# Designing a minibinder against a DUF1722 domain-containing protein

The site on this DUF1722 domain-containing protein from Enterobacterales mixes two kinds of chemistry. A helical surface of alanines and isoleucines lies between loops carrying proline, serine and acidic residues. A binder must cover the nonpolar part while giving the nearby polar groups either a partner or access to water. All structures and binding effects described here are computed predictions, not measurements.

Target sequence: MAQNNQMKQSVEYCHARDELDALCTAGITRGQLMAFHSRYKLVLLAHSQPEYRAIGPFIASMDKWSSLIEFTAEYRQRLLQLLSHSPTVANHTNVLMHMQGYFRPYLTSTQRQALAQLIDQYRLGELPLSAPIAQITAYMIEFPNDYLASQHYFTFYSDQG

Starting binder, 74 residues: MRRLSPEFEALLEAFERAVRRLAEVAPGPAREFNDSMVEAARRKGISEEAVLERLIRRGSPFLRAWARRRARRR

The predicted pose of the binder on its target:
């Protein structure tokens, strides 16, 4: 009831809700729930770092629950509460810095500096989000990473600016 | 006919969305990213010819035009 007056239904929110509900209708498994969470991790971080940090230990506690259905209902509630937050420039900057970390072992000093500069230019409002994402997706081509390639983050934010 | 892997296609589509958006406000920098992307693909063993053919066939207007110009310089 009160949720209708406070909720902004972002594309991310609706996409996550619908995908999870479809999995649940089909009979969700523990592996499917873990994979679902993994695909959304960077999106979640962009929406709320504190709730992102809390949901990790919650997921890790799945084995302590007697009912996967009950666990998934609680996860759904936490997921949608988290996604009700609006992303901020600061949150996106934090996500970009996390992704930069995956490339550090493969990049030259000059490349690391250039990527850090793009991220900072986004943070300062000098370039749109699409600029550091363009560079990151190019690095994902050269240095494949299954986790990053699975992220819905790129589905929702590559063309934002 | 050269086929690009589904994994590469997904990454290229994400890249395309980003540079299409960037080109609306900063086309010069967007072209520099296009150059970098082709070089990244080459270093991964994906031929420039295959990437350019794919972009000409079904890229955004920005990428298609860029790819045609680059292909002519080859």
């Amino acid at each position: 009831m009160a949720q209708n007056n406070q909720m902004k239904q972002s594309v991310e929110y609706c996409h996550a809700r619908d995908e999870l509900d479809a999995l649940c209708t089909a009979g969700i498994t523990r592996g499917q729930l873990m994979a679902f969470h993994s695909r959304y991790k960077l999106v979640l971080l962009a929406h709320s770092q504190p709730e992102y940090r809390a949901i990790g230990p919650f997921i890790a506690s799945m084995d302590k629950w007697s009912s996967l259905i009950e666990f998934t209902a609680e996860y759904r509630q936490r997921l949608l509460q988290l996604l009700s937050h609006s992303p901020t420039v600061a949150n996106h900057t934090n996500v970009l810095m996390h992704m930069q970390g995956y490339f550090r072992p493969y990049l030259t000093s000059t490349q690391r500096q250039a990527l850090a500069q793009l991220i900072d230019q986004y943070r300062l409002g000098e370039l749109p989000l699409s600029a550091p994402i363009a560079q990151i997706t190019a690095y994902m081509i050269e240095f494949p990473n299954d986790y990053l390639a699975s992220q819905h983050y790129f589905t929702f934010y590559s063309d934002q600016g | 006919m050269r086929r690009l892997s589904p994994e590469f296609e997904a990454l290229l589509e994400a890249f395309e969305r980003a540079v299409r958006r960037l080109a609306e406000v900063a086309p010069g920098p967007a072209r520099e990213f296009n150059d970098s992307m082709v070089e990244a693909a080459r270093r991964k063993g994906i031929s420039e010819e295959a990437v350019l053919e794919r972009l000409i066939r079904r890229g955004s207007p920005f990428l298609r035009a860029w790819a045609r110009r680059r292909a002519r310089r080859r």

The binder meets the site with its first two helices. In the first, Phe8, Leu11, Phe15, Ala18, Leu22 and Val25 follow the target's surface from Ile141 to Pro128, while Arg17 and Arg21 reach its C-terminal tail. The second contributes Phe33, Arg43 and Lys44. Each trial mutates the binder and is compared with the current lead, initially this starting design.

Trial 1. With leucine in place of Arg17 and histidine in place of Phe33, the design ranks far worse. No reliable bound structure emerges. Leucine cannot make Arg17's hydrogen bond to the backbone of target Phe154, and histidine is more polar than the ring that lay against target Leu118, Ala131, Ala134 and Gln135. Either change could be responsible.

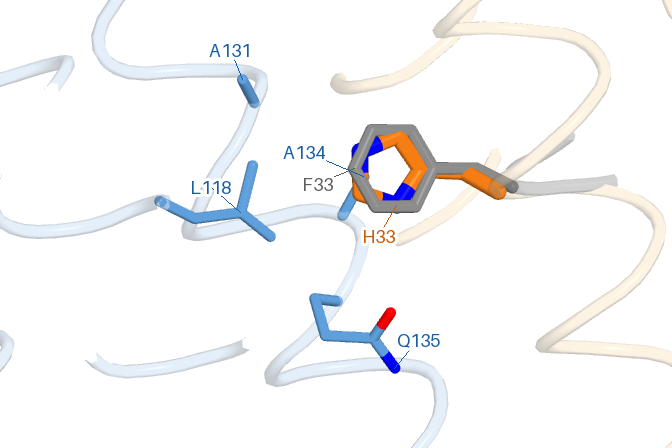
Histidine in place of Phe33 near target Leu118, Ala131, Ala134 and Gln135, with the old side chain gray, the new one orange and target residues blue. Dashes in these pictures mark polar contacts in a single prediction; the discussion ignores those that don't recur across predictions.

Trial 2. Tyrosine in place of Ala18, together with glutamate in place of Leu22, is computed to be highly unfavorable. The binder's position becomes uncertain. Ala18 sits against target Ser130, Ile133, Ala134 and Ser158, where a ring may not fit, and glutamate brings a charge to Leu22's nonpolar contact with target Pro128 and Ala131.

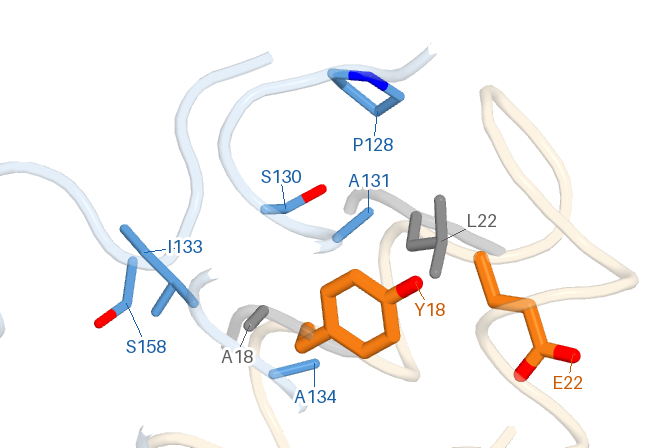
Tyrosine in place of Ala18 and glutamate in place of Leu22, with target Pro128, Ala131, Ile133 and Ala134.

Trial 3. Glutamate in place of Ala18 and isoleucine in place of Arg20 give a design predicted to bind much worse. The model settles on no clear arrangement. Arg20 only grazes target Asp159, so the likelier cause is a larger, charged side chain pressed toward target Ile133 and Ala134.

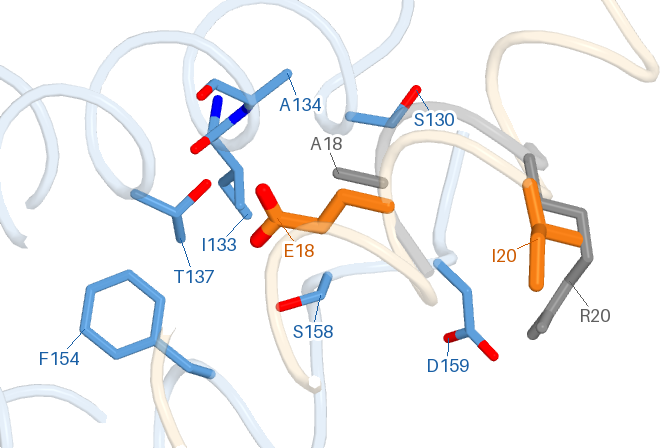
Glutamate in place of Ala18 and isoleucine in place of Arg20, with target Ile133, Ala134 and Asp159.

Trial 4. A variant with asparagine in place of Ala18 and serine in place of Arg21 ranks far worse. It cannot be placed on the target with confidence. Asparagine is neutral but still bulkier than alanine, and serine is probably too short to keep Arg21's contacts with target Ser130 and the tail from Asp159 to Gly161.

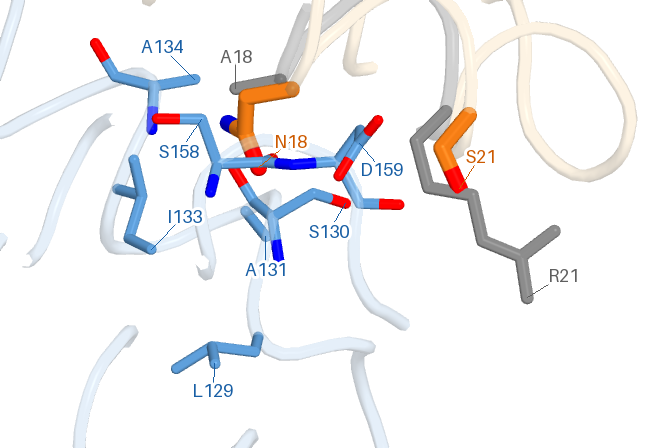
Asparagine in place of Ala18 and serine in place of Arg21, with target Ser130, Ile133, Ala134 and Asp159.

Trial 5. With arginine in place of both Glu13 and Lys44, the design ranks better and becomes the current lead. Position 13, on the first helix, has no consistent target contact either way. Lys44 lay against target Glu142 and Pro144, whereas Arg44 keeps Pro144 and hydrogen-bonds to the backbone of Ile141, and binder Ala40 now meets Glu142. Arginine's guanidinium group suits a backbone carbonyl, so the new bond is a plausible cause, though the charge reversal at 13 may also contribute.

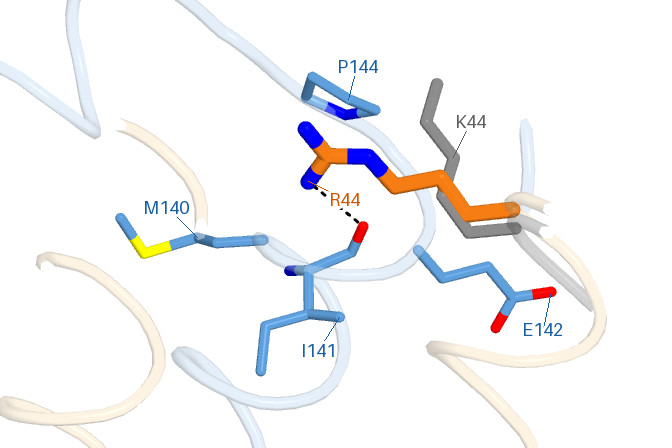
Arginine in place of Lys44, with target Met140, Ile141, Glu142 and Pro144.

Trial 6. Serine in place of Phe33 is computed to be favorable and is carried forward. The ring's packing against target Leu118, Ala131, Ala134 and Gln135 shrinks to a light touch on the last two, and binder Met37 loses its packing on Ile141. In exchange, binder Ser36 hydrogen-bonds to target Gln135 and Ala18 rests against target Ser158. Perhaps the ring was too bulky for the helices to seat well.

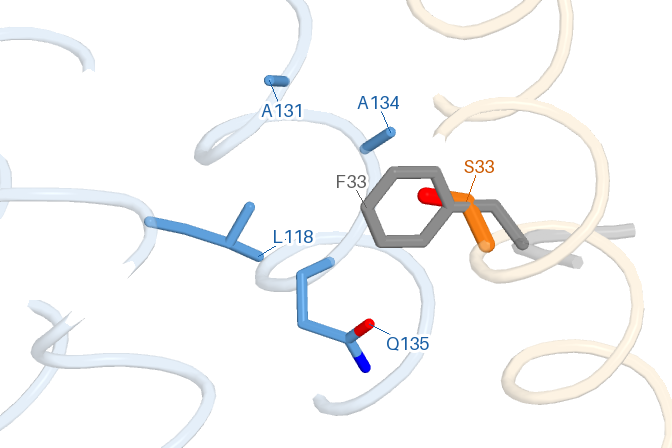
Serine in place of Phe33, with target Leu118, Ala131, Ala134 and Gln135.

Trial 7. Glutamine in place of Arg17 and leucine in place of Arg44 leave the binder predicted to bind far worse. No dependable complex results. The arginines hydrogen-bond to the target backbone at Phe154 and Ile141, respectively. Glutamine is shorter and uncharged, and leucine's side chain has no donor, so both bonds are probably at risk.

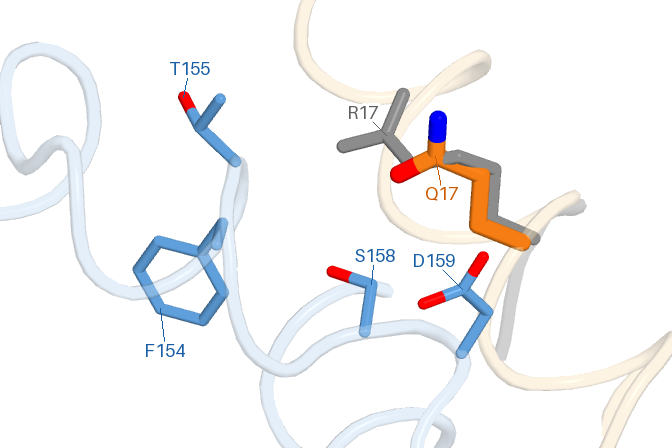
Glutamine in place of Arg17, with target Phe154, Thr155, Ser158 and Asp159.

Trial 8. On its own, leucine in place of Ala18 ranks far worse. The binder no longer has a well-defined position. Leucine is nonpolar like alanine, so the likely problem is size: the space among target Ser130, Ile133, Ala134 and Ser158 seems to hold little more than a methyl group. That would also fit the tyrosine, glutamate and asparagine variants.

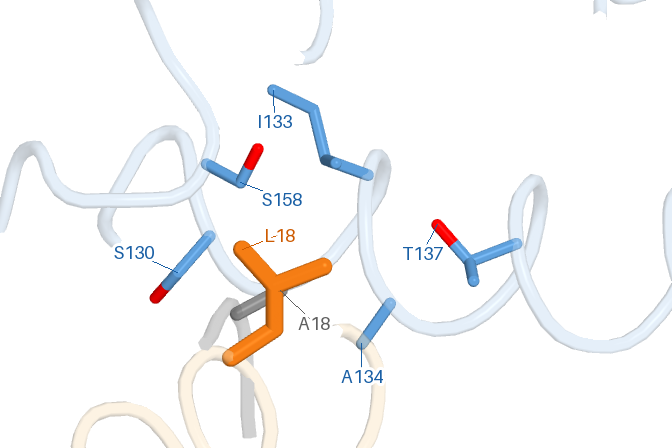
Leucine in place of Ala18, with target Ser130, Ile133, Ala134 and Ser158.

Trial 9. The single mutation of tyrosine in place of Arg17 is computed to be strongly unfavorable. The docking again becomes uncertain. A rigid, neutral ring is unlikely to reproduce arginine's bond to the backbone of target Phe154 or complement the acidic tail. A need for a long, positively charged donor would fit the leucine and glutamine results too.

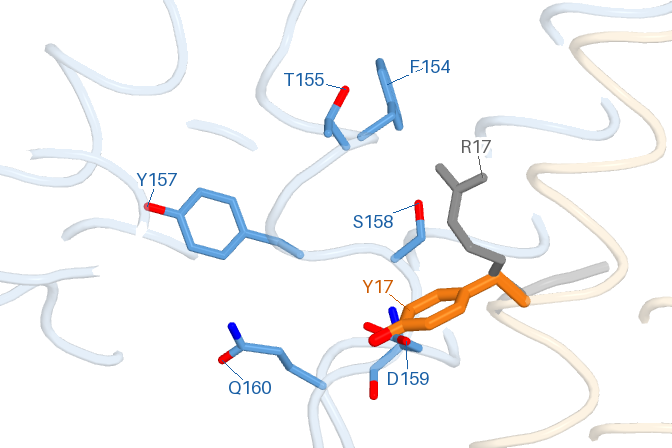
Tyrosine in place of Arg17, with target Phe154, Thr155, Ser158 and Asp159.

Trial 10. With methionine in place of Phe15 and arginine in place of Leu22, predicted binding is much worse. There is no trustworthy structure to inspect. Phe15 covers target Ala134 and Ala138, whose small side chains leave room for a flat ring, and Leu22 covers target Pro128 and Ala131. A flexible chain at one spot or a charge at the other could spoil that packing.

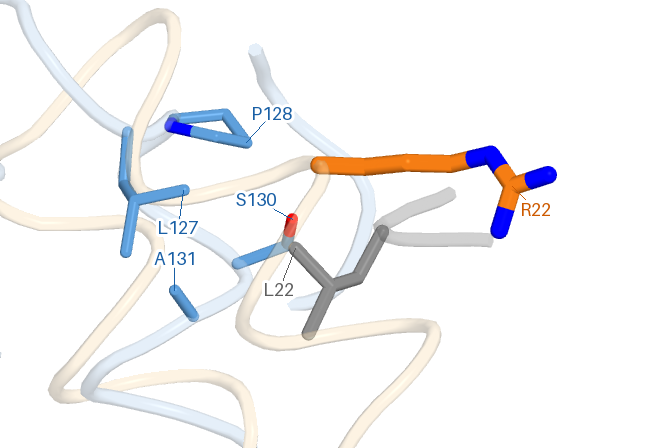
Arginine in place of Leu22, with target Leu127, Pro128, Ser130 and Ala131.

Trial 11. Tyrosine in place of Leu12 ranks far worse. Both residues only brush target Ile141, and the variant even adds contacts, from binder Arg17 to target Ser158 and Asp159 and from binder Met37 to target Ala138. The contacts do not explain the result, although the ring might disturb the binder's own helix packing.

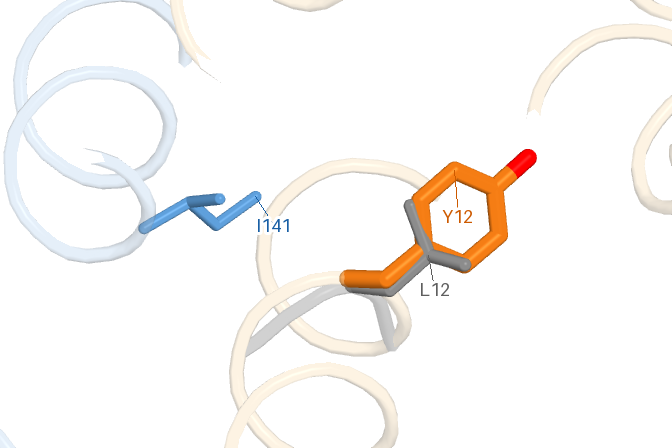
Tyrosine in place of Leu12, beside target Ile141.

Trial 12. Asparagine in place of Phe15, paired with methionine in place of Ala18, is predicted to bind far worse. The complex is left poorly defined. The pair removes the nonpolar cover over target Ala134 and Ala138 and puts a long side chain into the apparently tight space by target Ile133. Either might suffice.

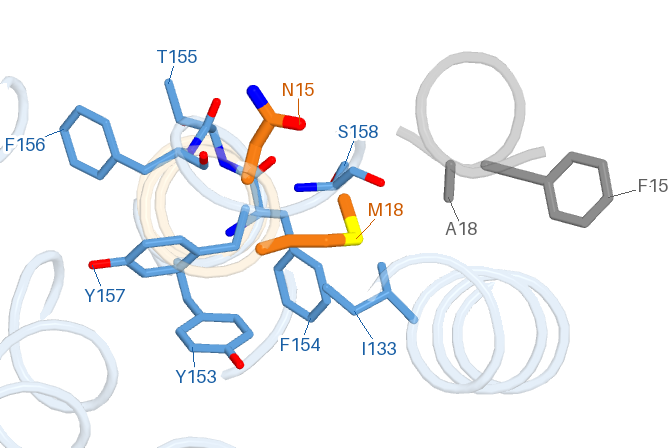
Asparagine in place of Phe15 and methionine in place of Ala18, with target Ile133, Phe154 and Ser158.

Trial 13. With valine in place of Ser33 and glutamate in place of Ala50, the design ranks about the same, and the current lead stays. Valine firms up serine's light contact with target Ala134, while position 50, on the third helix, makes no lasting target contact. Binder Arg17 adds a hydrogen bond to the backbone of target Thr155 and a salt bridge to Asp159. These additions bring no net gain, and the contacts do not show why.

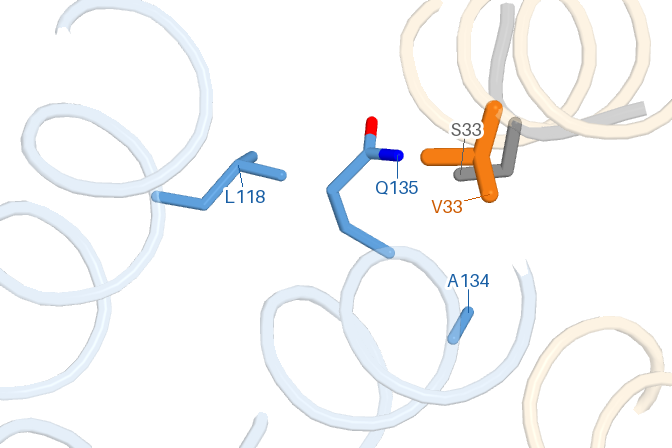
Valine in place of Ser33, with target Leu118, Ala134 and Gln135.

Trial 14. Asparagine in place of Leu22 and tryptophan in place of Arg44 are together computed to be very unfavorable. The model finds no convincing fit. Asparagine is a polar substitute for the leucine over target Pro128 and Ala131, and tryptophan's stiff ring probably cannot reach the backbone of target Ile141 as arginine does.

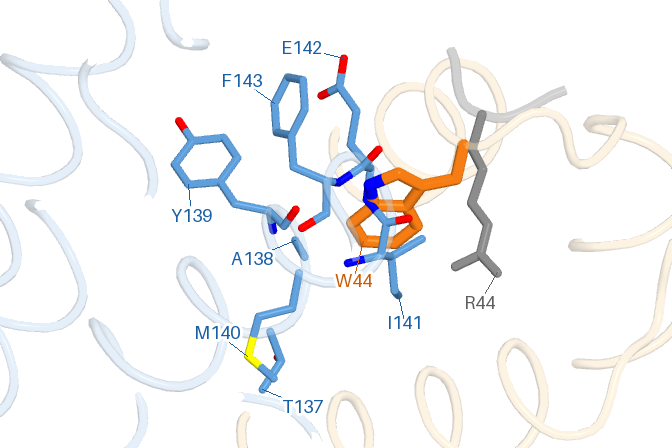
Tryptophan in place of Arg44, with target Met140, Ile141 and Glu142.

Trial 15. The design with valine in place of Ala18 and phenylalanine in place of Met37 ranks far worse. Its placement is unreliable. Even valine may be too large against target Ile133 and Ala134, but a rigid ring at 37, where methionine lightly touches target Ala138 and Ile141, could also crowd the interface.

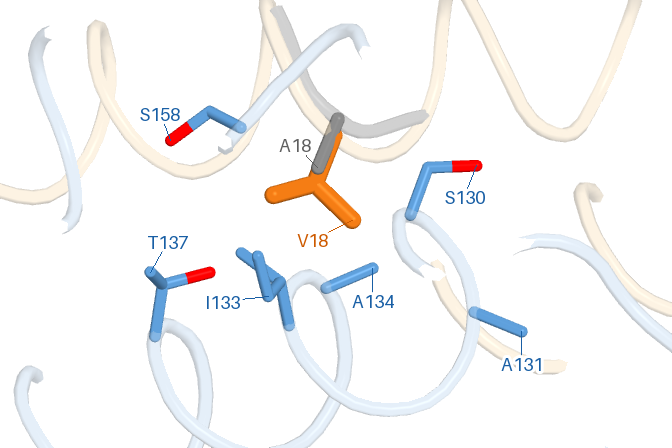
Valine in place of Ala18, with target Ser130, Ile133, Ala134 and Ser158.

Trial 16. Leucine in place of Ala18, now with serine in place of Ala41, is predicted to bind much worse. No clear binding mode appears. The leucine alone had this effect in trial 8, so little can be inferred about serine at 41, a second-helix position that just reaches target Ile141.

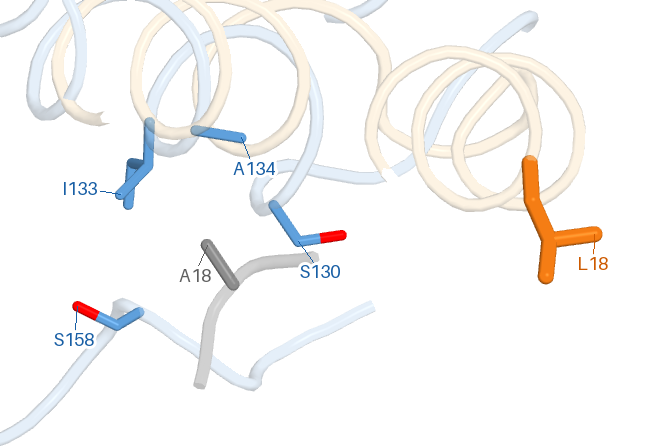
Leucine in place of Ala18, with target Ser130, Ile133, Ala134 and Ser158.

Trial 17. Glutamine in place of Ala41 ranks far worse. Like alanine, it only skims target Ile141, but contacts shift along the first helix. Binder Arg17 gains target Thr155, Ser158 and Asp159, while Phe15 loses target Ala138 and Ala18 loses target Ile133. The longer side chain may displace the helices, trading central nonpolar packing for contacts with the tail.

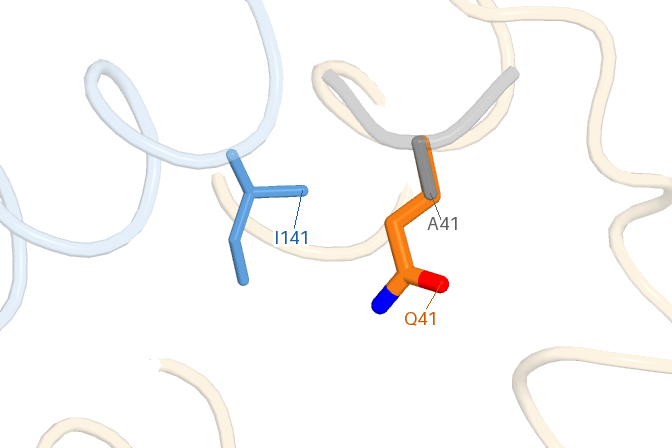
Glutamine in place of Ala41, beside target Ile141.

Trial 18. Tryptophan in place of Leu22 and isoleucine in place of Arg43 are computed to be highly unfavorable. The bound arrangement is uncertain. Tryptophan is largely nonpolar but may be too big beside target Pro128 and Ala131, and isoleucine cannot form Arg43's salt bridge with target Glu142. The two effects cannot be separated.

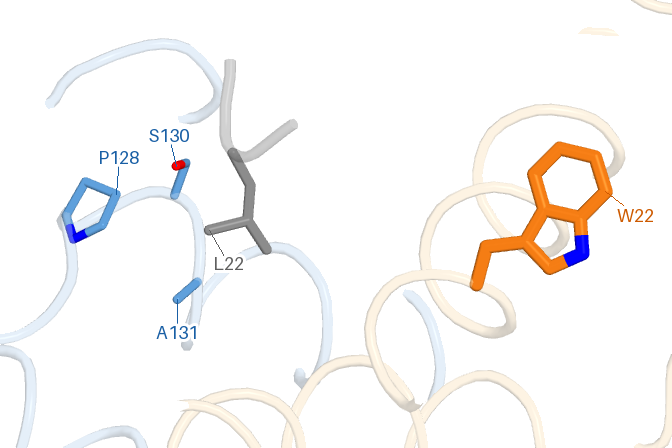
Tryptophan in place of Leu22, with target Pro128, Ser130 and Ala131.

Trial 19. With leucine in place of Ala14 and isoleucine in place of Ser33, the design ranks better and becomes the current lead. Ala14 hardly reached target Thr137 and Ser158, whereas leucine sits firmly against Thr137. Isoleucine covers target Leu118, Ala131 and Ala134, much of phenylalanine's old patch, with less bulk. Binder Met37 regains target Ile141, and Arg17 bonds to the Thr155 backbone and pairs with Asp159. Those Arg17 contacts also appeared in trial 13 without a gain, so the added nonpolar packing is the likelier cause, though neither mutation can be credited alone.

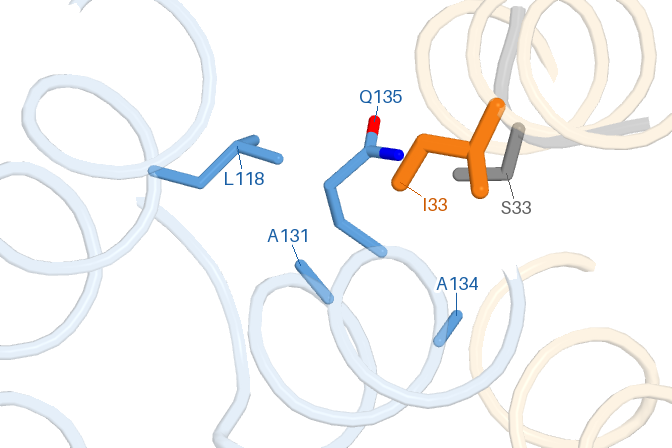
Isoleucine in place of Ser33, with target Leu118, Ala131, Ala134 and Gln135.

This last design is the best overall. It carries Arg13, Leu14, Ile33 and Arg44, ranks far better than the start, and has a confidently predicted interface.

Final binder: MRRLSPEFEALLRLFERAVRRLAEVAPGPAREINDSMVEAARRRGISEEAVLERLIRRGSPFLRAWARRRARRR

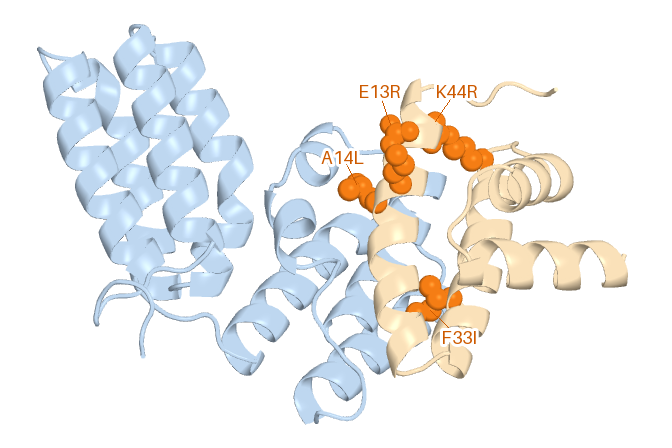
The final complex, with the target pale blue, the binder pale orange and the side chains that differ from the start as orange spheres.

The predictions favor a closely fitted nonpolar face along the target from Pro128 to Ile141. Binder Phe8, Leu11 and Met37 gather around target Ile141, Phe15 covers Ala134 and Ala138, and Leu22 and Val25 meet Pro128. At the center, binder position 18 favors alanine, as every larger residue tried there ranks far worse, although only leucine is tested alone. Phe15 and Leu22 look worth keeping, on evidence from paired mutations only. Position 33 is more tolerant: serine ranks above phenylalanine, and the best design has isoleucine there, along with leucine at 14 against target Thr137.

Around that face, the predictions favor arginines that reach the target's backbone and acidic groups. Binder Arg17 has the firmest support, bonding to the backbone of target Phe154 and Thr155 and pairing with Asp159, which Arg20 also engages. At the other end, Arg44 bonds to the Ile141 backbone and Arg43 lies against Glu142, while Ser36 supplies a hydrogen bond to target Gln135. The models argue against enlarging Ala18, giving up Arg17, or placing tyrosine at 12 or glutamine at 41, even though those last two positions scarcely meet the target.